# Fitting a nanobody to the helices and strands of a DUF4936 protein

How can a binder cover exposed hydrophobic side chains while accommodating the charges beside them? This site on a bacterial DUF4936 family protein posed that problem, with phenylalanines and leucines lying among glutamate and arginine residues. All structures and binding effects described here came from computational prediction, not from experiments.

Target sequence: MNIYHVWCNLKESRRDLEFAENVRALMEFLVKSGDMSAWRLTRRKLGFGPNELGEFHITMEFPSLVELEKTFGDMARRSGELEELHRKVFVMVTDFRSGLSRDFPDKERSG

Starting nanobody, numbered sequentially along its chain: QVQLVESGGGLVQPGRSLRLSCAASGYLNRGLIMAWYRQAPGKQRELVASISLLGTTTYADSVKGRFTISRDNGKNTVYLQMNSLKPEDTAVYYCNVDPFAYWGQGTQVTVSS

Initially, the binder's CDR1 spanned target strand residues F96 to S98 and helix residues L68 and F72. CDR2 met target L65 and E69, while CDR3 and the framework reached target A76, R78, H86 and F90. Each step mutated the working design, the best so far, and was compared with it.

## Step 1

L28Y+N29H+L54V lowered predicted affinity. In CDR1, tyrosine retained leucine's contact with target R97, but histidine traded a hydrogen bond to the target's S98 backbone for packing against F96. In CDR2, the shorter valine no longer reached target L65. Either loss could have contributed.

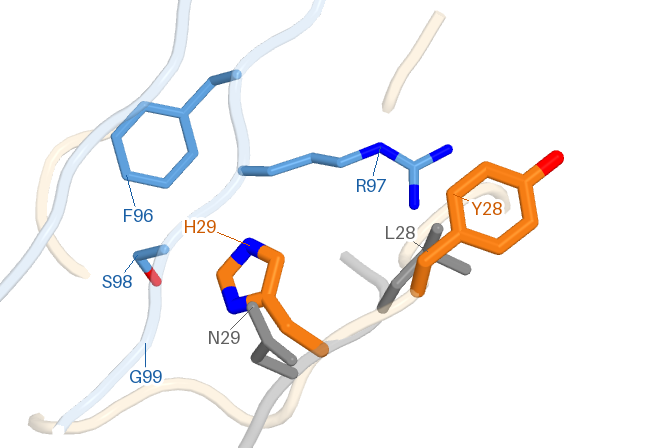
N29H and L28Y beside target F96, R97 and S98, with old side chains gray, new ones orange and target residues blue. Only one of the repeated predictions is pictured each time, with dashes for its possible hydrogen bonds; only those that persist from model to model count as bonds in the text.

## Step 2

With L28T alone, predicted affinity fell. Leucine had rested against target R97, which threonine only grazed. Arginine offers a nonpolar stem below its charged tip, and the shorter, more polar threonine probably covered it less well.

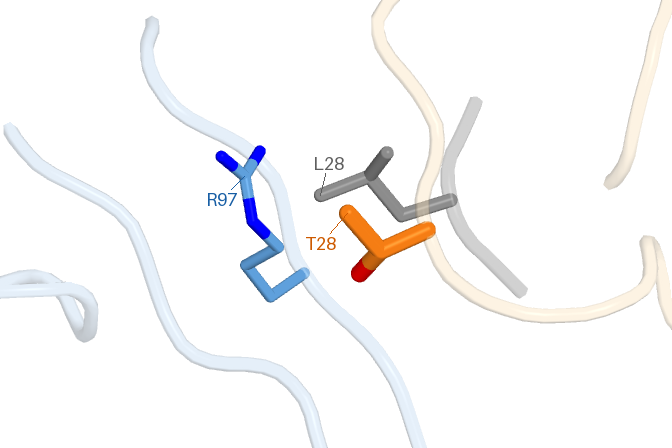
L28T beside target R97.

## Step 3

L32I+I33S+Y102I sent predicted affinity sharply down. In CDR1, I32 kept target Y4 and F72 but lost L68, and serine gave up position 33's contact with F72. Binder residue 102 made no steady contact in either form, although other CDR3 residues lost interactions with target F72, R78 and F90. Thinner hydrophobic cover over the helix was a plausible cause.

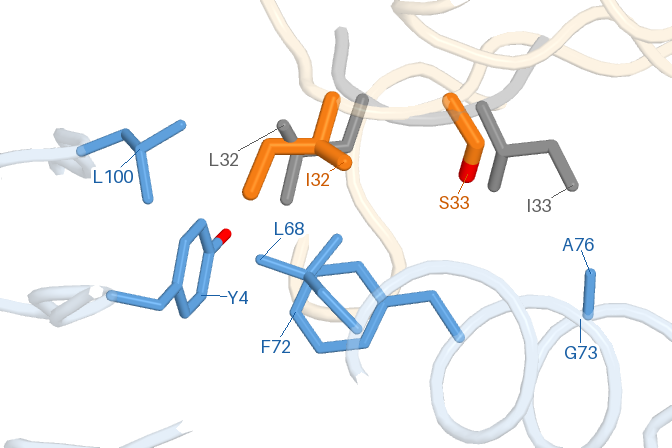
L32I and I33S near target Y4, L68 and F72.

## Step 4

After S52K in CDR2, predicted affinity fell steeply. Serine had hydrogen-bonded to target E69. Lysine might seem a natural partner for glutamate, but the variant could not be placed reliably on the target. The position may have lacked room for a long side chain.

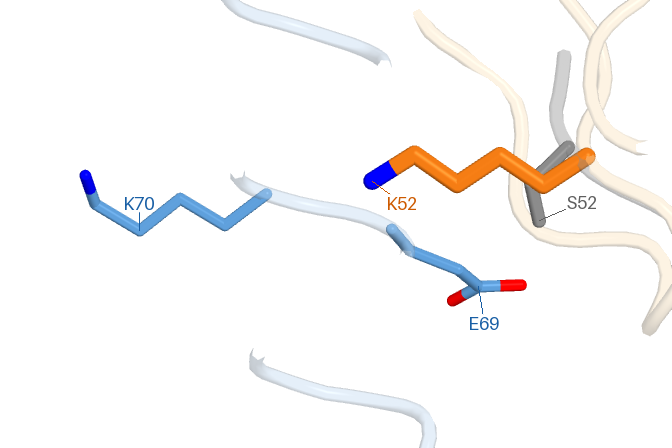
S52K near target E69 and K70.

## Step 5

P99I+F100M in CDR3 raised predicted affinity, and both mutations entered the working design. Proline's backbone had hydrogen-bonded to target H86, whereas isoleucine nestled against M75, A76, R78 and H86. Methionine preserved position 100's backbone hydrogen bond to target R78. Elsewhere, binder N29 gained strand contacts and binder D98 loosened from target F72. Isoleucine's broader packing offered a likely explanation, though this step did not separate the mutations.

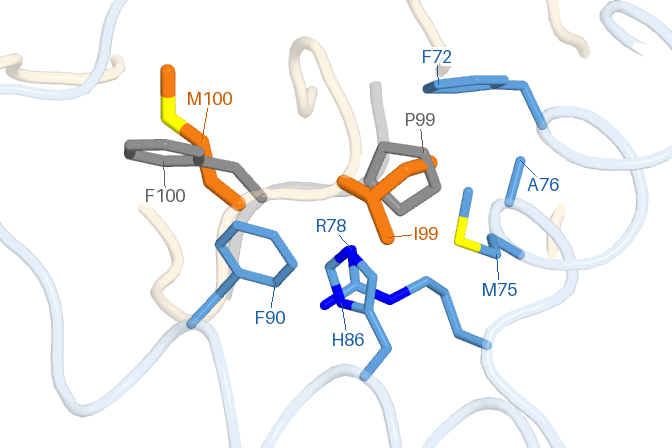
P99I and F100M among target M75, A76, R78 and H86.

## Step 6

N96A+A101G caused a large fall in predicted affinity. Binder residue 96 only brushed target R78 before and after. Binder A101, however, had set its methyl group against target F90 and V91, and glycine kept just a faint touch on F90. Lost packing and a more flexible CDR3 may both have mattered.

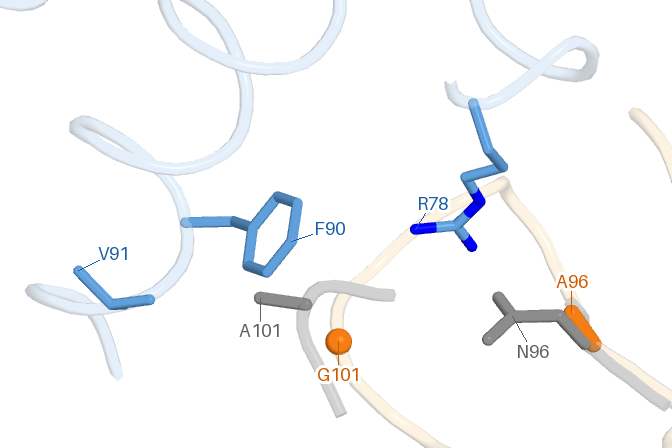
A101G and N96A near target R78, F90 and V91.

## Step 7

With L28P+L32I+I99D, predicted affinity dropped sharply, and no trustworthy pose remained to explain why. The original residues had contacted the target's strand and helices. Proline might have distorted CDR1, while aspartate would have brought a charge against target M75 and A76, where shedding water could be costly.

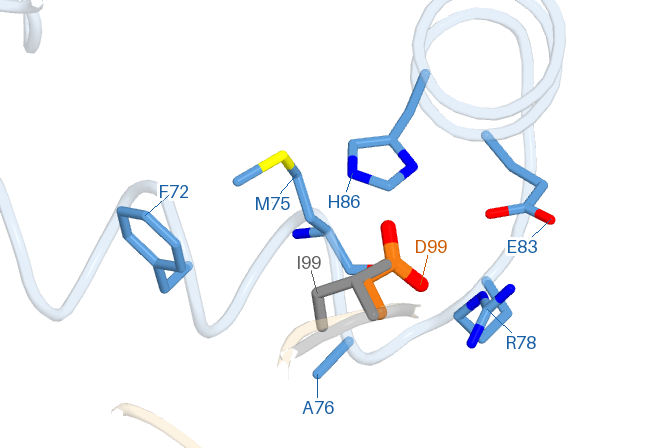
I99D laid onto the earlier design's pose, near target M75, A76, R78 and H86.

## Step 8

The single CDR1 mutation L32W made predicted affinity rise and was carried forward. Leucine had touched target Y4, L68 and F72. Tryptophan gave up Y4, kept the others and added E69 and L100. Its broad indole ring apparently suited this largely hydrophobic patch, and it also offered an NH group for hydrogen bonding to target E69.

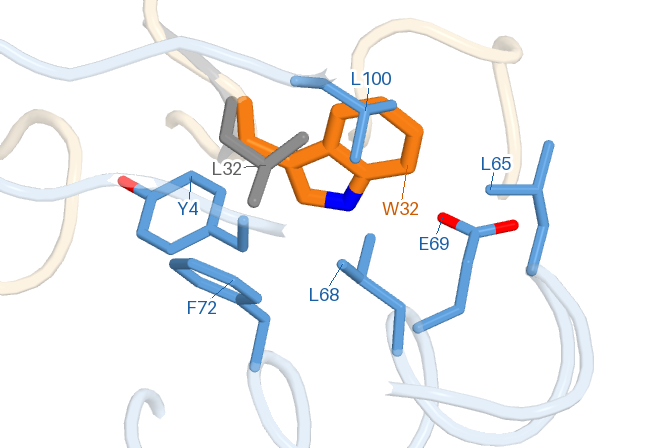
L32W among target Y4, L68, E69, F72 and L100.

## Step 9

I33V+D98V+I99P brought predicted affinity down. Binder V98 took over packing on target M75 and A76, while the restored proline met H86, F90 and F96. In CDR1, however, the shortened residue 33 scarcely reached target F72, and contacts with target R97 and S98 disappeared. The rearranged CDR3 seemingly could not make up for those losses.

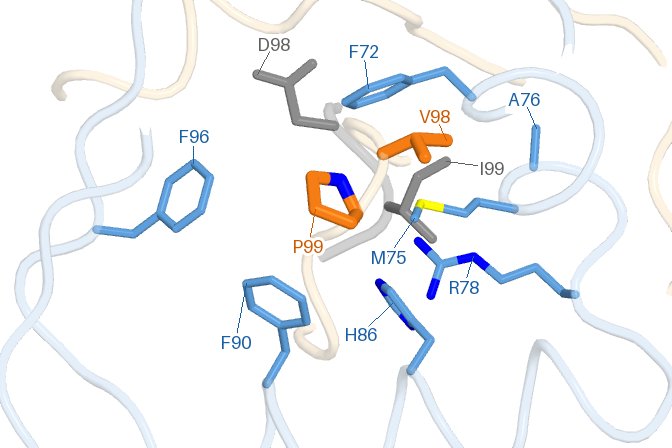
I99P and D98V near target M75, A76, H86 and F90.

## Step 10

With G31P+T57I+A101P, predicted affinity rose, and all three joined the working design. Binder positions 31 and 57 had no steady target contact before or after, and P101 lay against target F90 and V91 as alanine had. New packing appeared elsewhere: binder L28, L47 and M100 met target D95, A76 and F96, respectively. The prolines may have stiffened the loops in a useful shape, but no single mutation could be credited.

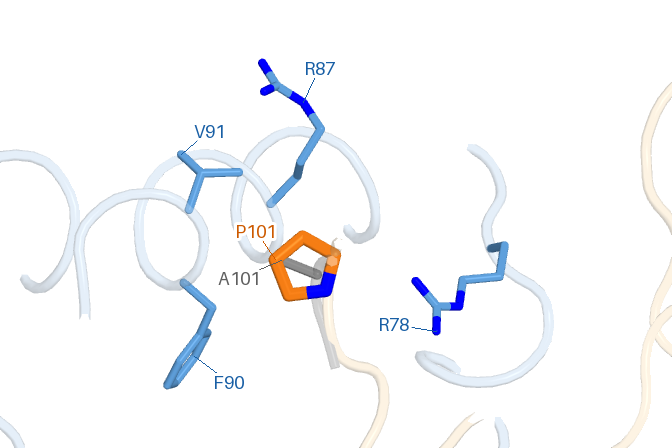
A101P beside target F90 and V91.

## Step 11

L28R+N29Y cut predicted affinity substantially. Arginine lost leucine's contacts with target D95 and R97. Tyrosine still leaned on R97 but lacked asparagine's hydrogen bond to the target's S98 backbone, and binder Y27 left target F96. The larger pair appeared to fit poorly along the strand.

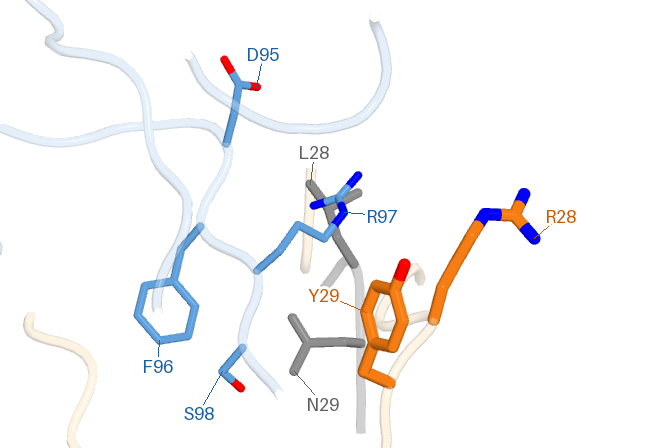
N29Y and L28R along target D95 to S98.

## Step 12

Following L28T+I99T+M100G, predicted affinity fell far below that of the working design. Binder T99 still packed against target M75 and A76, but no longer against R78 or H86. Glycine lost methionine's packing on target F96 and its backbone hydrogen bond to R78. New hydrogen bonds to target S98 and H86 formed, apparently without compensating.

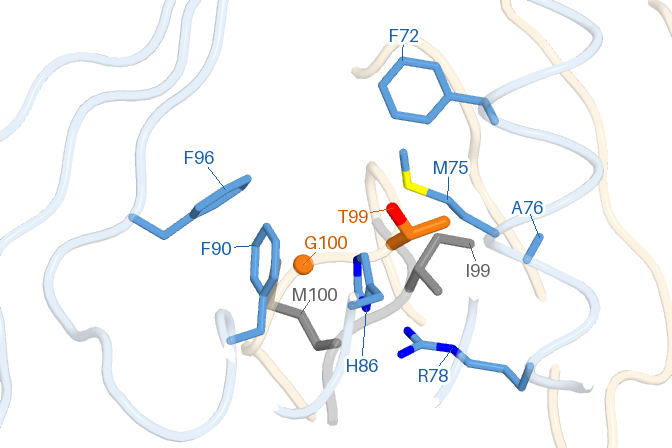
I99T and M100G near target M75, R78, H86 and F96.

## Step 13

I99T by itself also lowered predicted affinity. Threonine kept target M75 and A76 and made a backbone hydrogen bond to R78, but lost isoleucine's packing against R78 and H86. Since both side chains branch at the beta carbon, the comparison suggested that isoleucine's extra nonpolar surface mattered.

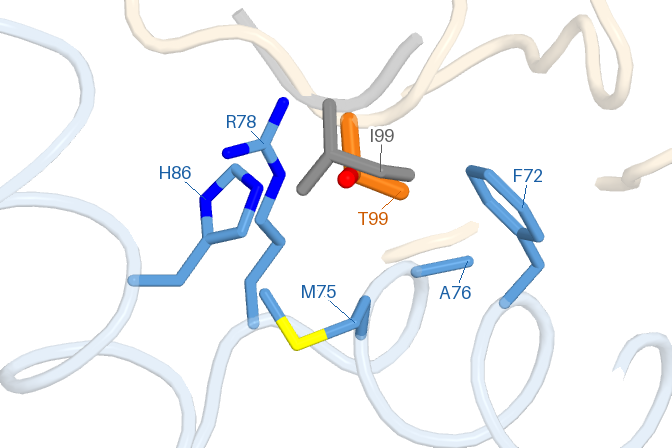
I99T among target M75, A76, R78 and H86.

## Step 14

S52E+P101D introduced two acids, and predicted affinity fell. Glutamate replaced serine's hydrogen bond to target E69 with a close approach of like charges, and binder W32 lost its hold on E69 too. In CDR3, aspartate kept target V91 but not F90. Repulsion and reduced hydrophobic contact were both plausible costs.

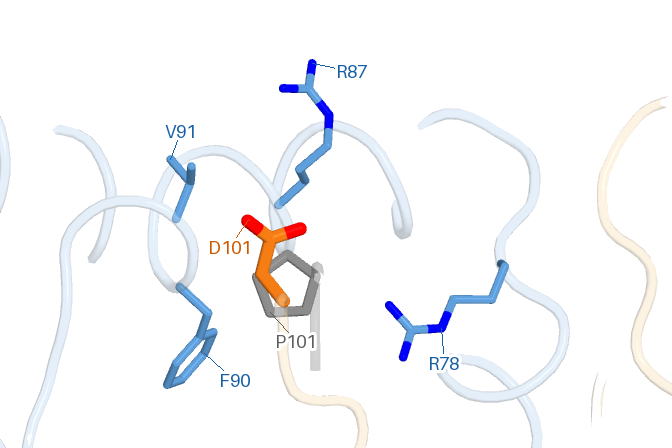
P101D beside target F90 and V91.

## Step 15

L28I+I33P+L54M produced a steep fall in predicted affinity. Methionine retained target L65 and E69 and added a backbone hydrogen bond to E69. Binder residue 28, though, lost target D95 and R97, and residue 33 lost F72. Neighboring CDR1 contacts vanished as well, suggesting that the whole loop had been disturbed.

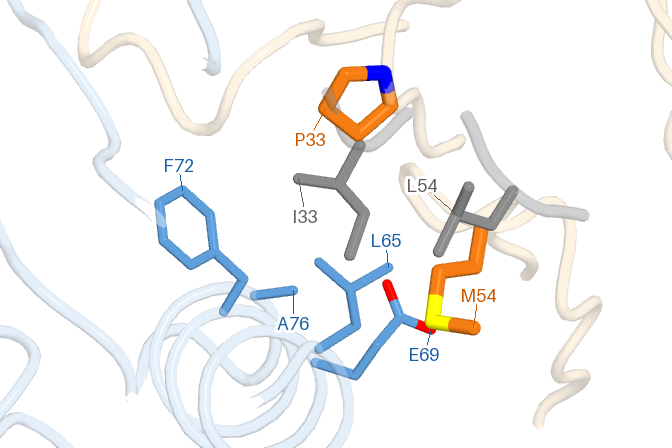
L54M and I33P near target L65, E69 and F72.

## Step 16

With Y27T+L28F+T56S, predicted affinity declined. Binder residue 27 exchanged aromatic packing on target F96 for a backbone hydrogen bond to R97, and phenylalanine only skimmed the strand that leucine had covered. In CDR2, serine lost threonine's hydrogen bond to target E69 despite keeping a hydroxyl, perhaps because threonine's methyl had helped orient it.

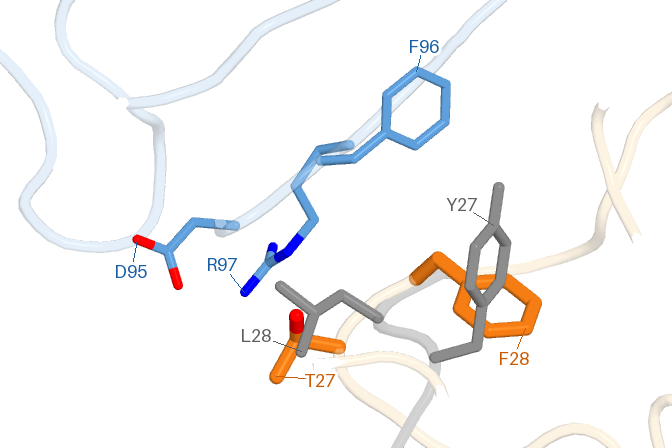
L28F and Y27T beside target D95, F96 and R97.

## Step 17

L28E+L54D+D98S drove predicted affinity far down and left the binding geometry uncertain. The leucines had lain against surfaces that included target D95 and E69, so acids in their place may have been repelled. Binder D98 had made only glancing contacts, and its role remained unclear.

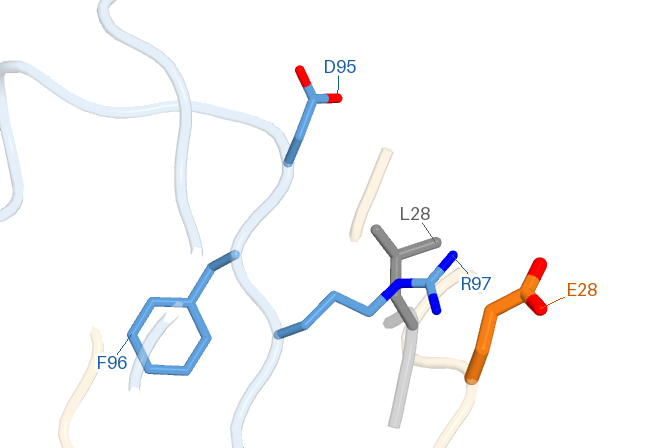
L28E near target D95, F96 and R97.

## The final design and what the target wants

The best design emerged from step 10 and carried G31P+L32W+T57I+P99I+F100M+A101P. Its predicted affinity was far above that of the start, and its interface was modelled with confidence.

Final sequence: QVQLVESGGGLVQPGRSLRLSCAASGYLNRPWIMAWYRQAPGKQRELVASISLLGTITYADSVKGRFTISRDNGKNTVYLQMNSLKPEDTAVYYCNVDIMPYWGQGTQVTVSS

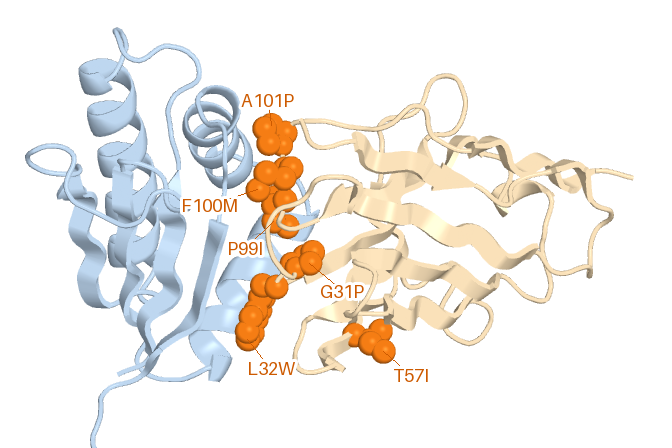
The final complex, with the target pale blue, the binder pale orange and side chains that differ from the start as orange spheres.

The predictions favored generous hydrophobic cover of the helices: tryptophan at binder position 32 and isoleucine at 33 over target F72, isoleucine at 99 against target M75, A76, R78 and H86, and a compact nonpolar residue at 101 against target F90 and V91. Along the target's strand, they favored keeping the binder's aromatic Y27, aliphatic L28 and hydrogen-bonding N29.

The favored partners for the target's charges were neutral. Binder S52, T56 and W32 hydrogen-bonded to E69, with L54 packed alongside, while binder Y37, N96 and the M100 backbone engaged target R78.

The predictions argued against long charged residues at binder position 52 and threonine at 28 or 99. They also disfavored glycines in CDR3 and acids in place of nonpolar contact residues, although that evidence came only from combined mutations.